# Designing a minibinder for a DUF4019 domain-containing protein

The target is a DUF4019 domain-containing protein from Halomonadaceae.

Target sequence: MRKLLALCFTTLLLTLPAYAKASVQAAEAAALAWLAAVDRGEYQQAWDEASPLLQAPLSAAMLQRTISLSRRDFGAAETRRRVRVSQYTSMPGAPRGDYKEFTFQTRFENNPRVMEVVTPHLENGTWRVSGYYIE

Starting binder: EEEEEEEEEENEEMKEYLERQLRRLEKEMREEFPGGINSSIFRMFELVLKVLREELEDGNLDTVAHYIQQLFRFMRELRRQQ

The predicted pose of the binder on its target:
């Protein structure tokens, strides 16, 4: 009995890194899908698929204006790669929850190196973007 | 002629009022979140303020007034969800 429980506990501990990797991959996929909609100029779709945390302070029109201001004169996005991921479960002034903040290094037509920060929030089992900015 | 001048004066008064409201909103945002937590949620808030300042300079007074009210409401909701 004790040896069986110890084996099960050890097996569970060995699978924790795999769960963490799958969670990061799912959140990243949501961030990239959201960015793809933004890159195509599909701001209503980006707004519809966002977290309520983003939807509450912004209309789709305001989302478009804020991102267009941030990307002013950059031209079209060309390539993007993840350079950082950070995780938060508690922050001042925000609901407690699971946040994964991704920093992407993105090349645009007229700006070859831009750091885009995109933060999915876990919403009832689905990752939805809650914020975006350029460093 | 006299109507145009009166309307311009009313617009300038409204613009000054909205500028004061934007400063108040920014001050309250900084007081509510004084810690140096760098999050996309609060960075988006800062971008919205920048957009609203540009809208105000462009004379889109009704748009600015509407969003100021929405942002104050959003801040109250964030406090309640603590």
């Amino acid at each position: 009995m004790r040896k069986l429980l110890a084996l099960c506990f050890t097996t569970l501990l060995l699978t924790l890194p795999a769960y963490a990797k799958a969670s990061v991959q799912a959140a990243e996929a949501a961030a990239l899908a959201w960015l793809a909609a933004v890159d195509r100029g599909e701001y209503q779709q980006a707004w519809d698929e966002a977290s309520p945390l983003l939807q509450a302070p912004l209309s789709a029109a305001m989302l478009q204006r804020t991102i267009s201001l941030s990307r002013r004169d950059f031209g079209a996005a060309e390539t993007r790669r993840r350079v950082r991921v950070s995780q938060y479960t508690s922050m001042p002034g925000a609901p407690r929850g699971d946040y994964k903040e991704f920093t992407f290094q993105t090349r645009f037509e007229n700006n070859p190196r831009v750091m885009e920060v995109v933060t999915p929030h876990l919403e009832n089992g689905t990752w939805r973007v809650s914020g975006y900015y350029i460093e | 002629e006299e109507e145009e001048e009166e309307e311009e004066e009313e617009n300038e008064e409204m613009k000054e009022y909205l500028e004061r409201q934007l400063r108040r909103l920014e001050k309250e945002m900084r007081e509510e979140f004084p810690g140096g937590i760098n999050s996309s949620i609060f960075r988006m808030f800062e971008l919205v303020l920048k957009v609203l300042r540009e809208e105000l300079e462009d004379g889109n007074l009704d748009t600015v007034a509407h969003y100021i009210q929405q942002l104050f409401r959003f801040m109250r909701e964030l406090r309640r969800q603590q």

Every structure and every shift in binding described here is a computer prediction, not a measurement.

## R43F

Q: The binder's Arg43, in its third helix, rests against the target's Tyr133. If I can only afford mutants predicted to bind better, does R43F qualify?

A: It doesn't; predicted binding goes down. Phe43 still meets Tyr133, while the binder's Phe42 loses the target's Gly93. This spot may prefer a flexible, positively charged side chain to a rigid ring.

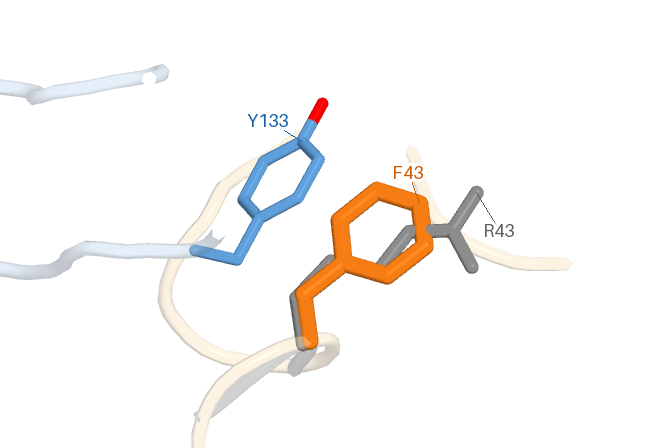
R43F beside the target's Tyr133, with the old side chain in gray, the new one in orange and the target in blue. In every panel, a dashed line is a polar contact in that particular model; only those that persist from model to model count as bonds in the text.

## E54S+T63S+L78F

Q: These binder residues only graze the target: Glu54 at Leu69 and Arg72, Thr63 at Arg65, and Leu78 at Gly93 and Pro95. Would I regret ordering E54S+T63S+L78F?

A: Probably; modelled binding gets worse. Phe78 settles against the target's Gly93 and Ala94, but neither serine makes steady contact. The loss cannot be assigned to any one change.

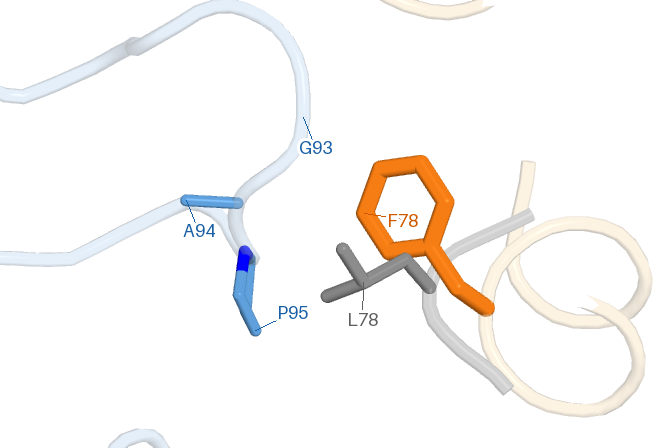
L78F with the target's Gly93, Ala94 and Pro95.

## K50I

Q: Lys50, in the binder's third helix, lies against the target's Leu69. Would K50I count as an affinity-maturing change?

A: Yes, predicted affinity rises, and this mutant becomes the parent sequence. Ile50 keeps the Leu69 contact and the binder's Leu47 joins it, although the binder's Phe42 and Val51 lose contacts elsewhere. A hydrophobic side chain probably suits the target's leucine better than a charged one.

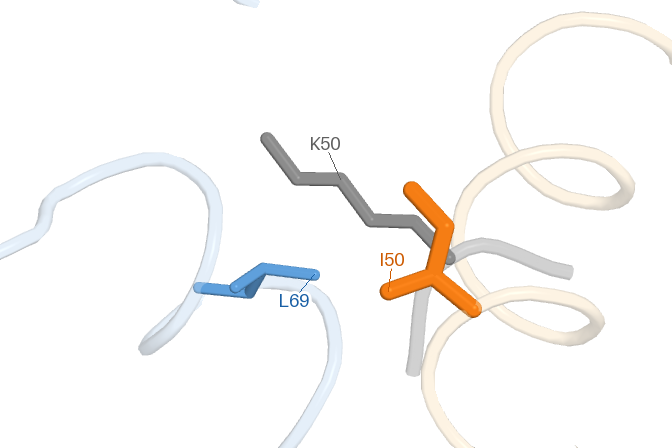
K50I next to the target's Leu69.

## S39W+R43F+V48L

Q: The binder's Ser39, in a loop, brushes the target's Met91 and Pro92. Binder Arg43 meets target Tyr133, and binder Val48 meets target Met62. Is S39W+R43F+V48L a gain-of-affinity mutant?

A: No, computed affinity falls sharply. Trp39 touches the target's Met91 and Ala94 and hydrogen-bonds to the backbone of Pro92. Phe43 adds the target's Ile134, and Leu48 adds Leu58 and Thr66. More contact evidently need not mean a better fit. R43F was unfavorable alone, but the share of each change here is unknown.

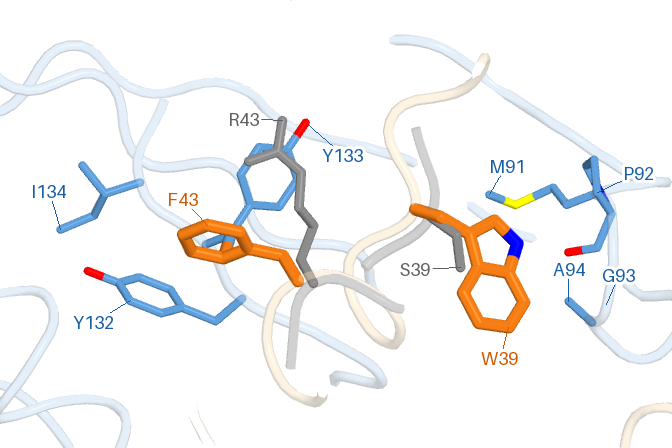
S39W and R43F with target residues including Met91, Pro92, Ala94, Tyr133 and Ile134.

## E55Q

Q: Glu55, in the binder's third helix, lies against the target's Arg65 and forms a salt bridge with it. After E55Q, does predicted binding go down?

A: Yes, it goes down. Gln55 hardly reaches Arg65, and the binder's Leu47 loses the target's Leu69, though binder Phe42 and Val51 regain their earlier contacts. Removing the negative charge plausibly costs something in this parent sequence.

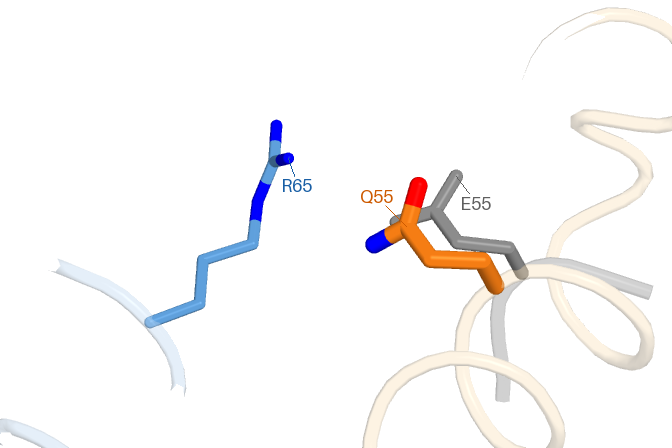
E55Q and the target's Arg65.

## R43K+M44F+L47M

Q: Along the binder's third helix, Arg43 touches the target's Tyr133, Met44 its Leu58 and Gly131, and Leu47 its Thr66 and Leu69. Would R43K+M44F+L47M bind any differently from the parent sequence?

A: Yes, it is predicted to bind more strongly, and it becomes the parent sequence. Lys43 stays on Tyr133, and Met47 lies on the target's Leu69 and Ser70. Phe44 reaches the target's Leu54, Leu58, Leu63, Thr66 and Tyr132, while binder Val48 shifts from Met62 to Leu58 and Thr66. A ring filling this largely hydrophobic pocket is an appealing explanation, but the three changes share the credit.

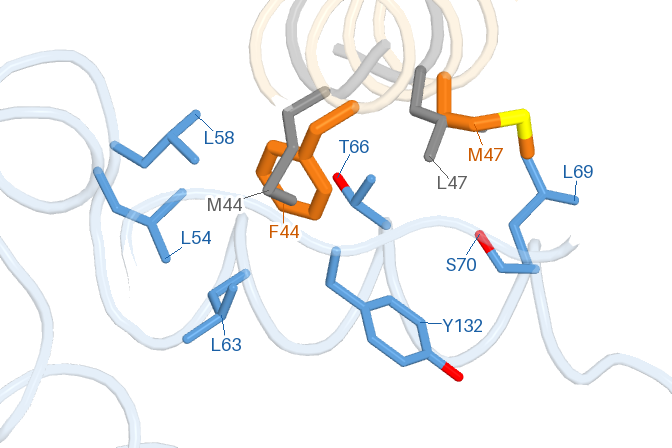
M44F and L47M among the target's Leu54, Leu58, Leu63, Thr66, Leu69, Ser70 and Tyr132.

## I41M

Q: Ile41, early in the binder's third helix, currently touches the target's Met91. On a budget reserved for better binders, does I41M make the cut?

A: It does; modelled binding goes up, and the change is carried forward. Met41 contacts the target's Leu53 and Ala94. The binder's Phe44, Val48 and Gln70 also pick up the target's Ile67, Met62 and Pro57, respectively, while binder Leu78 leaves Gly93. A longer, unbranched side chain may let the helix seat more comfortably.

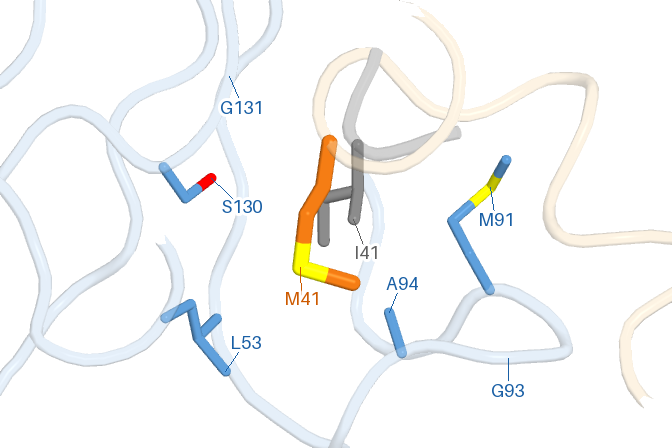
I41M with target residues including Leu53, Met91 and Ala94.

## E55Q

Q: In the present parent sequence, the binder's Glu55 still forms a salt bridge with the target's Arg65. Is E55Q an order I would regret here?

A: Not really; predicted binding is about the same, and the parent sequence keeps Glu55. Gln55 again only skims Arg65. The salt bridge may matter less now that the hydrophobic packing has changed, so the effect of a change can depend on its background.

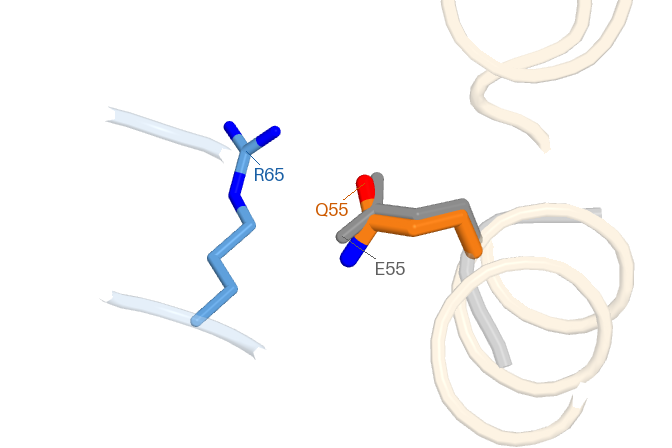
E55Q near the target's Arg65.

## V48I

Q: The binder's Val48, midway along the third helix, nestles among the target's Leu58, Met62 and Thr66. Does V48I mature affinity?

A: No, it erodes predicted affinity badly. Of those partners, Ile48 keeps only Leu58. The binder's Ser40 and Gln70 also lose the target's Gly131 and Pro57. The site seems so snug that one extra methyl group disturbs the wider interface.

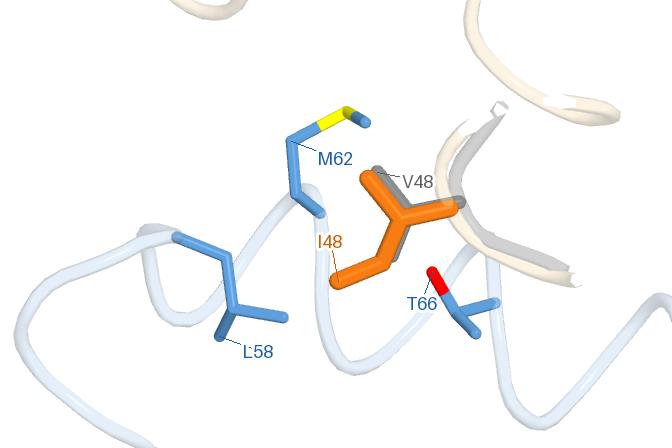
V48I with the target's Leu58, Met62 and Thr66.

## M29I+I37P+N38M

Q: Met29, in the binder's first helix, and Ile37 and Asn38, in its second, make no lasting contact with the target. Does M29I+I37P+N38M bring a gain of affinity?

A: No, computed affinity is essentially unchanged, and the changes are not kept. Pro37 grazes the target's Pro92, while Ile29 and Met38 stay clear. Binder Phe33 gains Pro92 and binder Lys43 hydrogen-bonds to the target's Tyr133, without evident benefit.

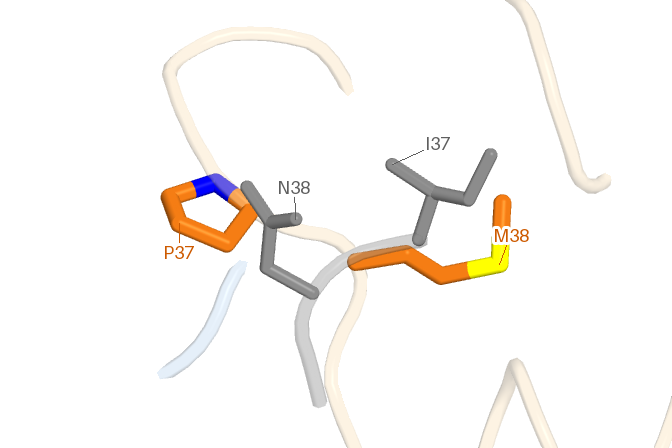
I37P and N38M, with the old binder laid onto the new pose and no target residue near enough to be drawn.

## N38I

Q: The binder's Asn38 has no steady partner on the target. Does predicted binding drop after N38I?

A: No, it stays level, and Asn38 remains. Ile38 just brushes the target's Met91, and binder Phe33 trades the target's Gly93 for Pro92. The position is probably too peripheral for a hydrophobic side chain to add much.

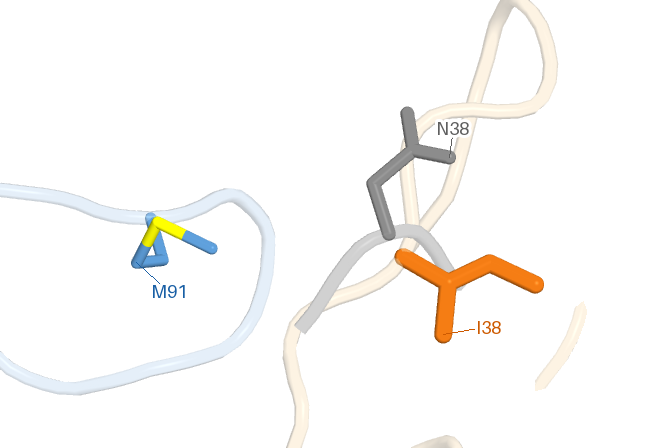
N38I near the target's Met91.

## Y67W

Q: Tyr67, in the binder's fourth helix, hydrogen-bonds to the target's Ser59 and leans on its Met62. Would Y67W bind any differently from the parent sequence?

A: Yes, far more weakly in the prediction. Trp67 spreads over the target's Pro57, Leu58, Ser59 and Met62 without the hydrogen bond. Binder Val48 loses Leu58 and Met62, and binder Val51 loses the target's Leu69. The larger ring probably crowds out the third helix's packing.

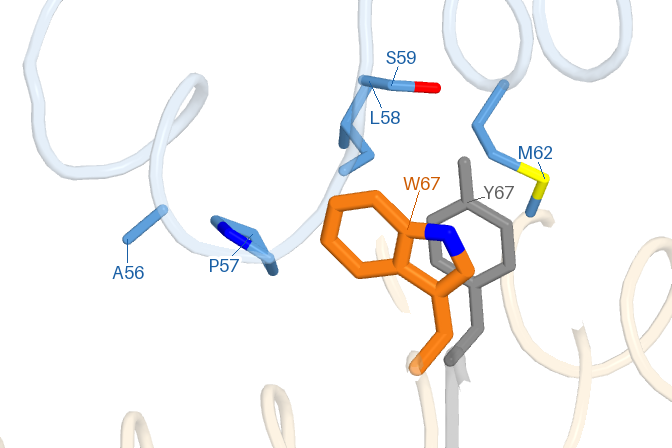
Y67W against the target's Ala56, Pro57, Leu58, Ser59 and Met62.

## S39K

Q: Ser39, in the loop before the binder's third helix, now rests on the target's Met91. If only improved mutants get funded, does S39K qualify?

A: It doesn't; modelled binding declines. Lys39 makes only glancing contact with the target's Met91, Glu101 and Tyr133. Binder Phe44, Val48 and Val51 lose the target's Ile67, Met62 and Thr66, respectively. A small residue may fit best here, which would also agree with the mutant containing S39W.

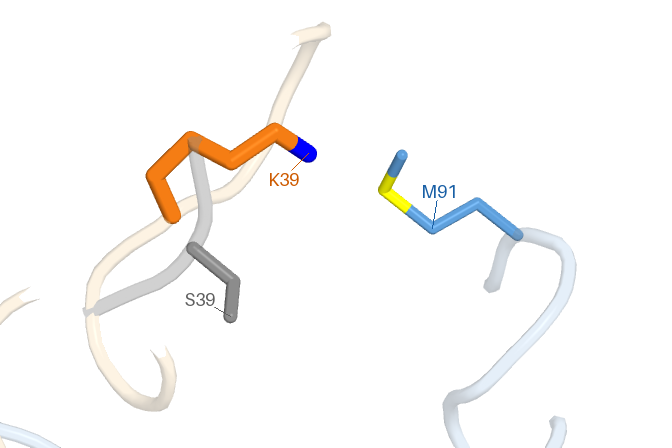
S39K beside the target's Met91.

## N38M

Q: The binder's Asn38 still sits clear of the target. Would I be sorry to order N38M on its own?

A: Not really; predicted binding holds steady, and the parent sequence stands. Met38 finds no steady partner either. As in M29I+I37P+N38M, binder Phe33 gains the target's Pro92 and binder Lys43 hydrogen-bonds to the target's Tyr133, which again seems to count for little.

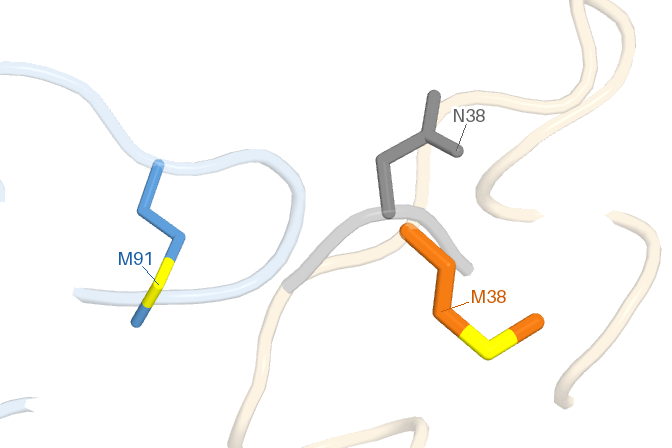
N38M with the target's Met91.

## F42M

Q: Phe42, in the binder's third helix, covers the target's Gly93. Could F42M be called affinity-maturing?

A: No, computed affinity stays flat, and Phe42 is retained. Met42 covers Gly93 too. Binder Ser39 gains a hydrogen bond to the backbone of the target's Pro92, while binder Gln70 loses Pro57. This loop contact apparently needs no aromatic ring.

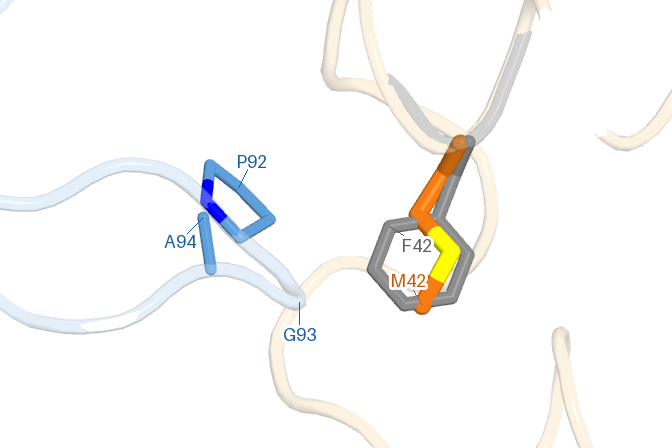
F42M alongside the target's Pro92, Gly93 and Ala94.

## F44I

Q: The binder's Phe44 is surrounded by the target's Leu54, Leu58, Leu63, Thr66, Ile67 and Tyr132. Is F44I a gain-of-affinity change?

A: No, it greatly reduces predicted affinity. Ile44 holds only Leu58 and Tyr132, and binder Val48 and Val51 shed contacts too. New hydrogen bonds from binder Tyr67 and Gln70 to the target's backbone do not compensate. Being hydrophobic seems insufficient: the side chain probably needs the size and shape to fill the pocket.

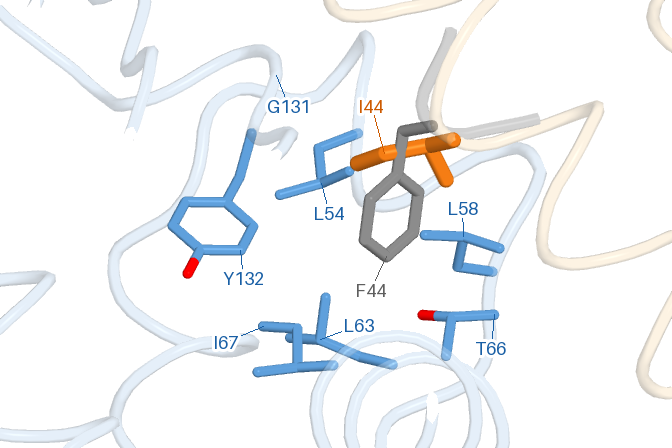
F44I among the target's Leu54, Leu58, Leu63, Thr66, Ile67, Gly131 and Tyr132.

## Y67F

Q: The binder's Tyr67 has its hydrogen bond to the target's Ser59 and its contact with Met62. Does Y67F send predicted binding down?

A: No, it stays about level, and Tyr67 is kept. Phe67 lies on the target's Leu58, Ser59 and Met62 with no hydrogen bond. The hydroxyl therefore looks dispensable, which suggests that bulk was the trouble with Y67W.

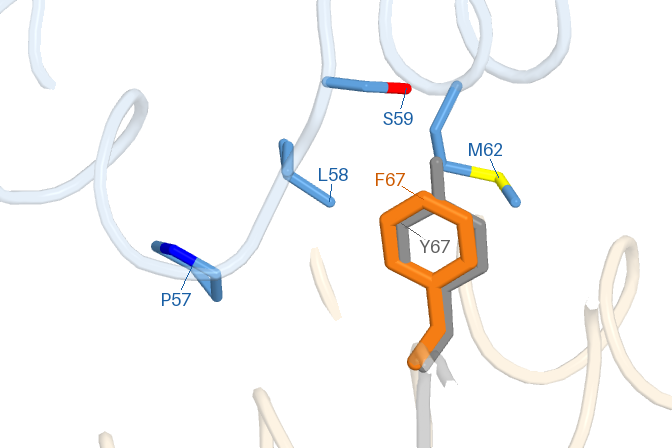
Y67F with the target's Pro57, Leu58, Ser59 and Met62.

## What this target wants from a binder

The best design carries I41M+R43K+M44F+L47M+K50I and is predicted to bind far better than the starting binder, with a confidently modelled interface.

Final binder: EEEEEEEEEENEEMKEYLERQLRRLEKEMREEFPGGINSSMFKFFEMVLIVLREELEDGNLDTVAHYIQQLFRFMRELRRQQ

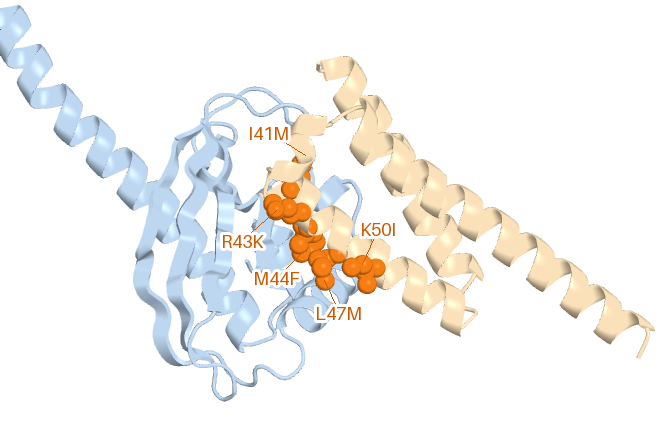
The whole final complex, with the target in pale blue, the binder in pale orange and the side chains that differ from the start as orange spheres.

The predictions favor a closely fitted hydrophobic face on the binder's third helix. At its center, binder position 44 does well with phenylalanine in the pocket between the target's Leu54, Leu58, Leu63, Ile67 and Tyr132. Position 48 favors a compact valine against the target's Leu58, Met62 and Thr66. Methionine is preferred at 41, near the target's Leu53 and Ala94, and isoleucine at 50, which joins binder Met47 and Val51 on the target's Leu69.

Around this core, the predictions favor a small serine at binder position 39 and a tyrosine or phenylalanine at 67. A basic residue at 43 appears to suit the target's Tyr133, and Glu55 is the safer partner for its Arg65, though that salt bridge matters in only one of the two backgrounds tried. Binder Ser40 keeps a hydrogen bond to the target's Thr119, and binder Gln70, Leu71 and Phe74 cover its Pro57, but none of these was varied. Binder positions 38 and 42 tolerate the changes tried.

The modelled results argue against shrinking Phe44 to isoleucine, enlarging Val48, or placing tryptophan at 67, lysine at 39 or phenylalanine at 43. Extra contacts at the rim are no reliable gain, especially when they loosen the core.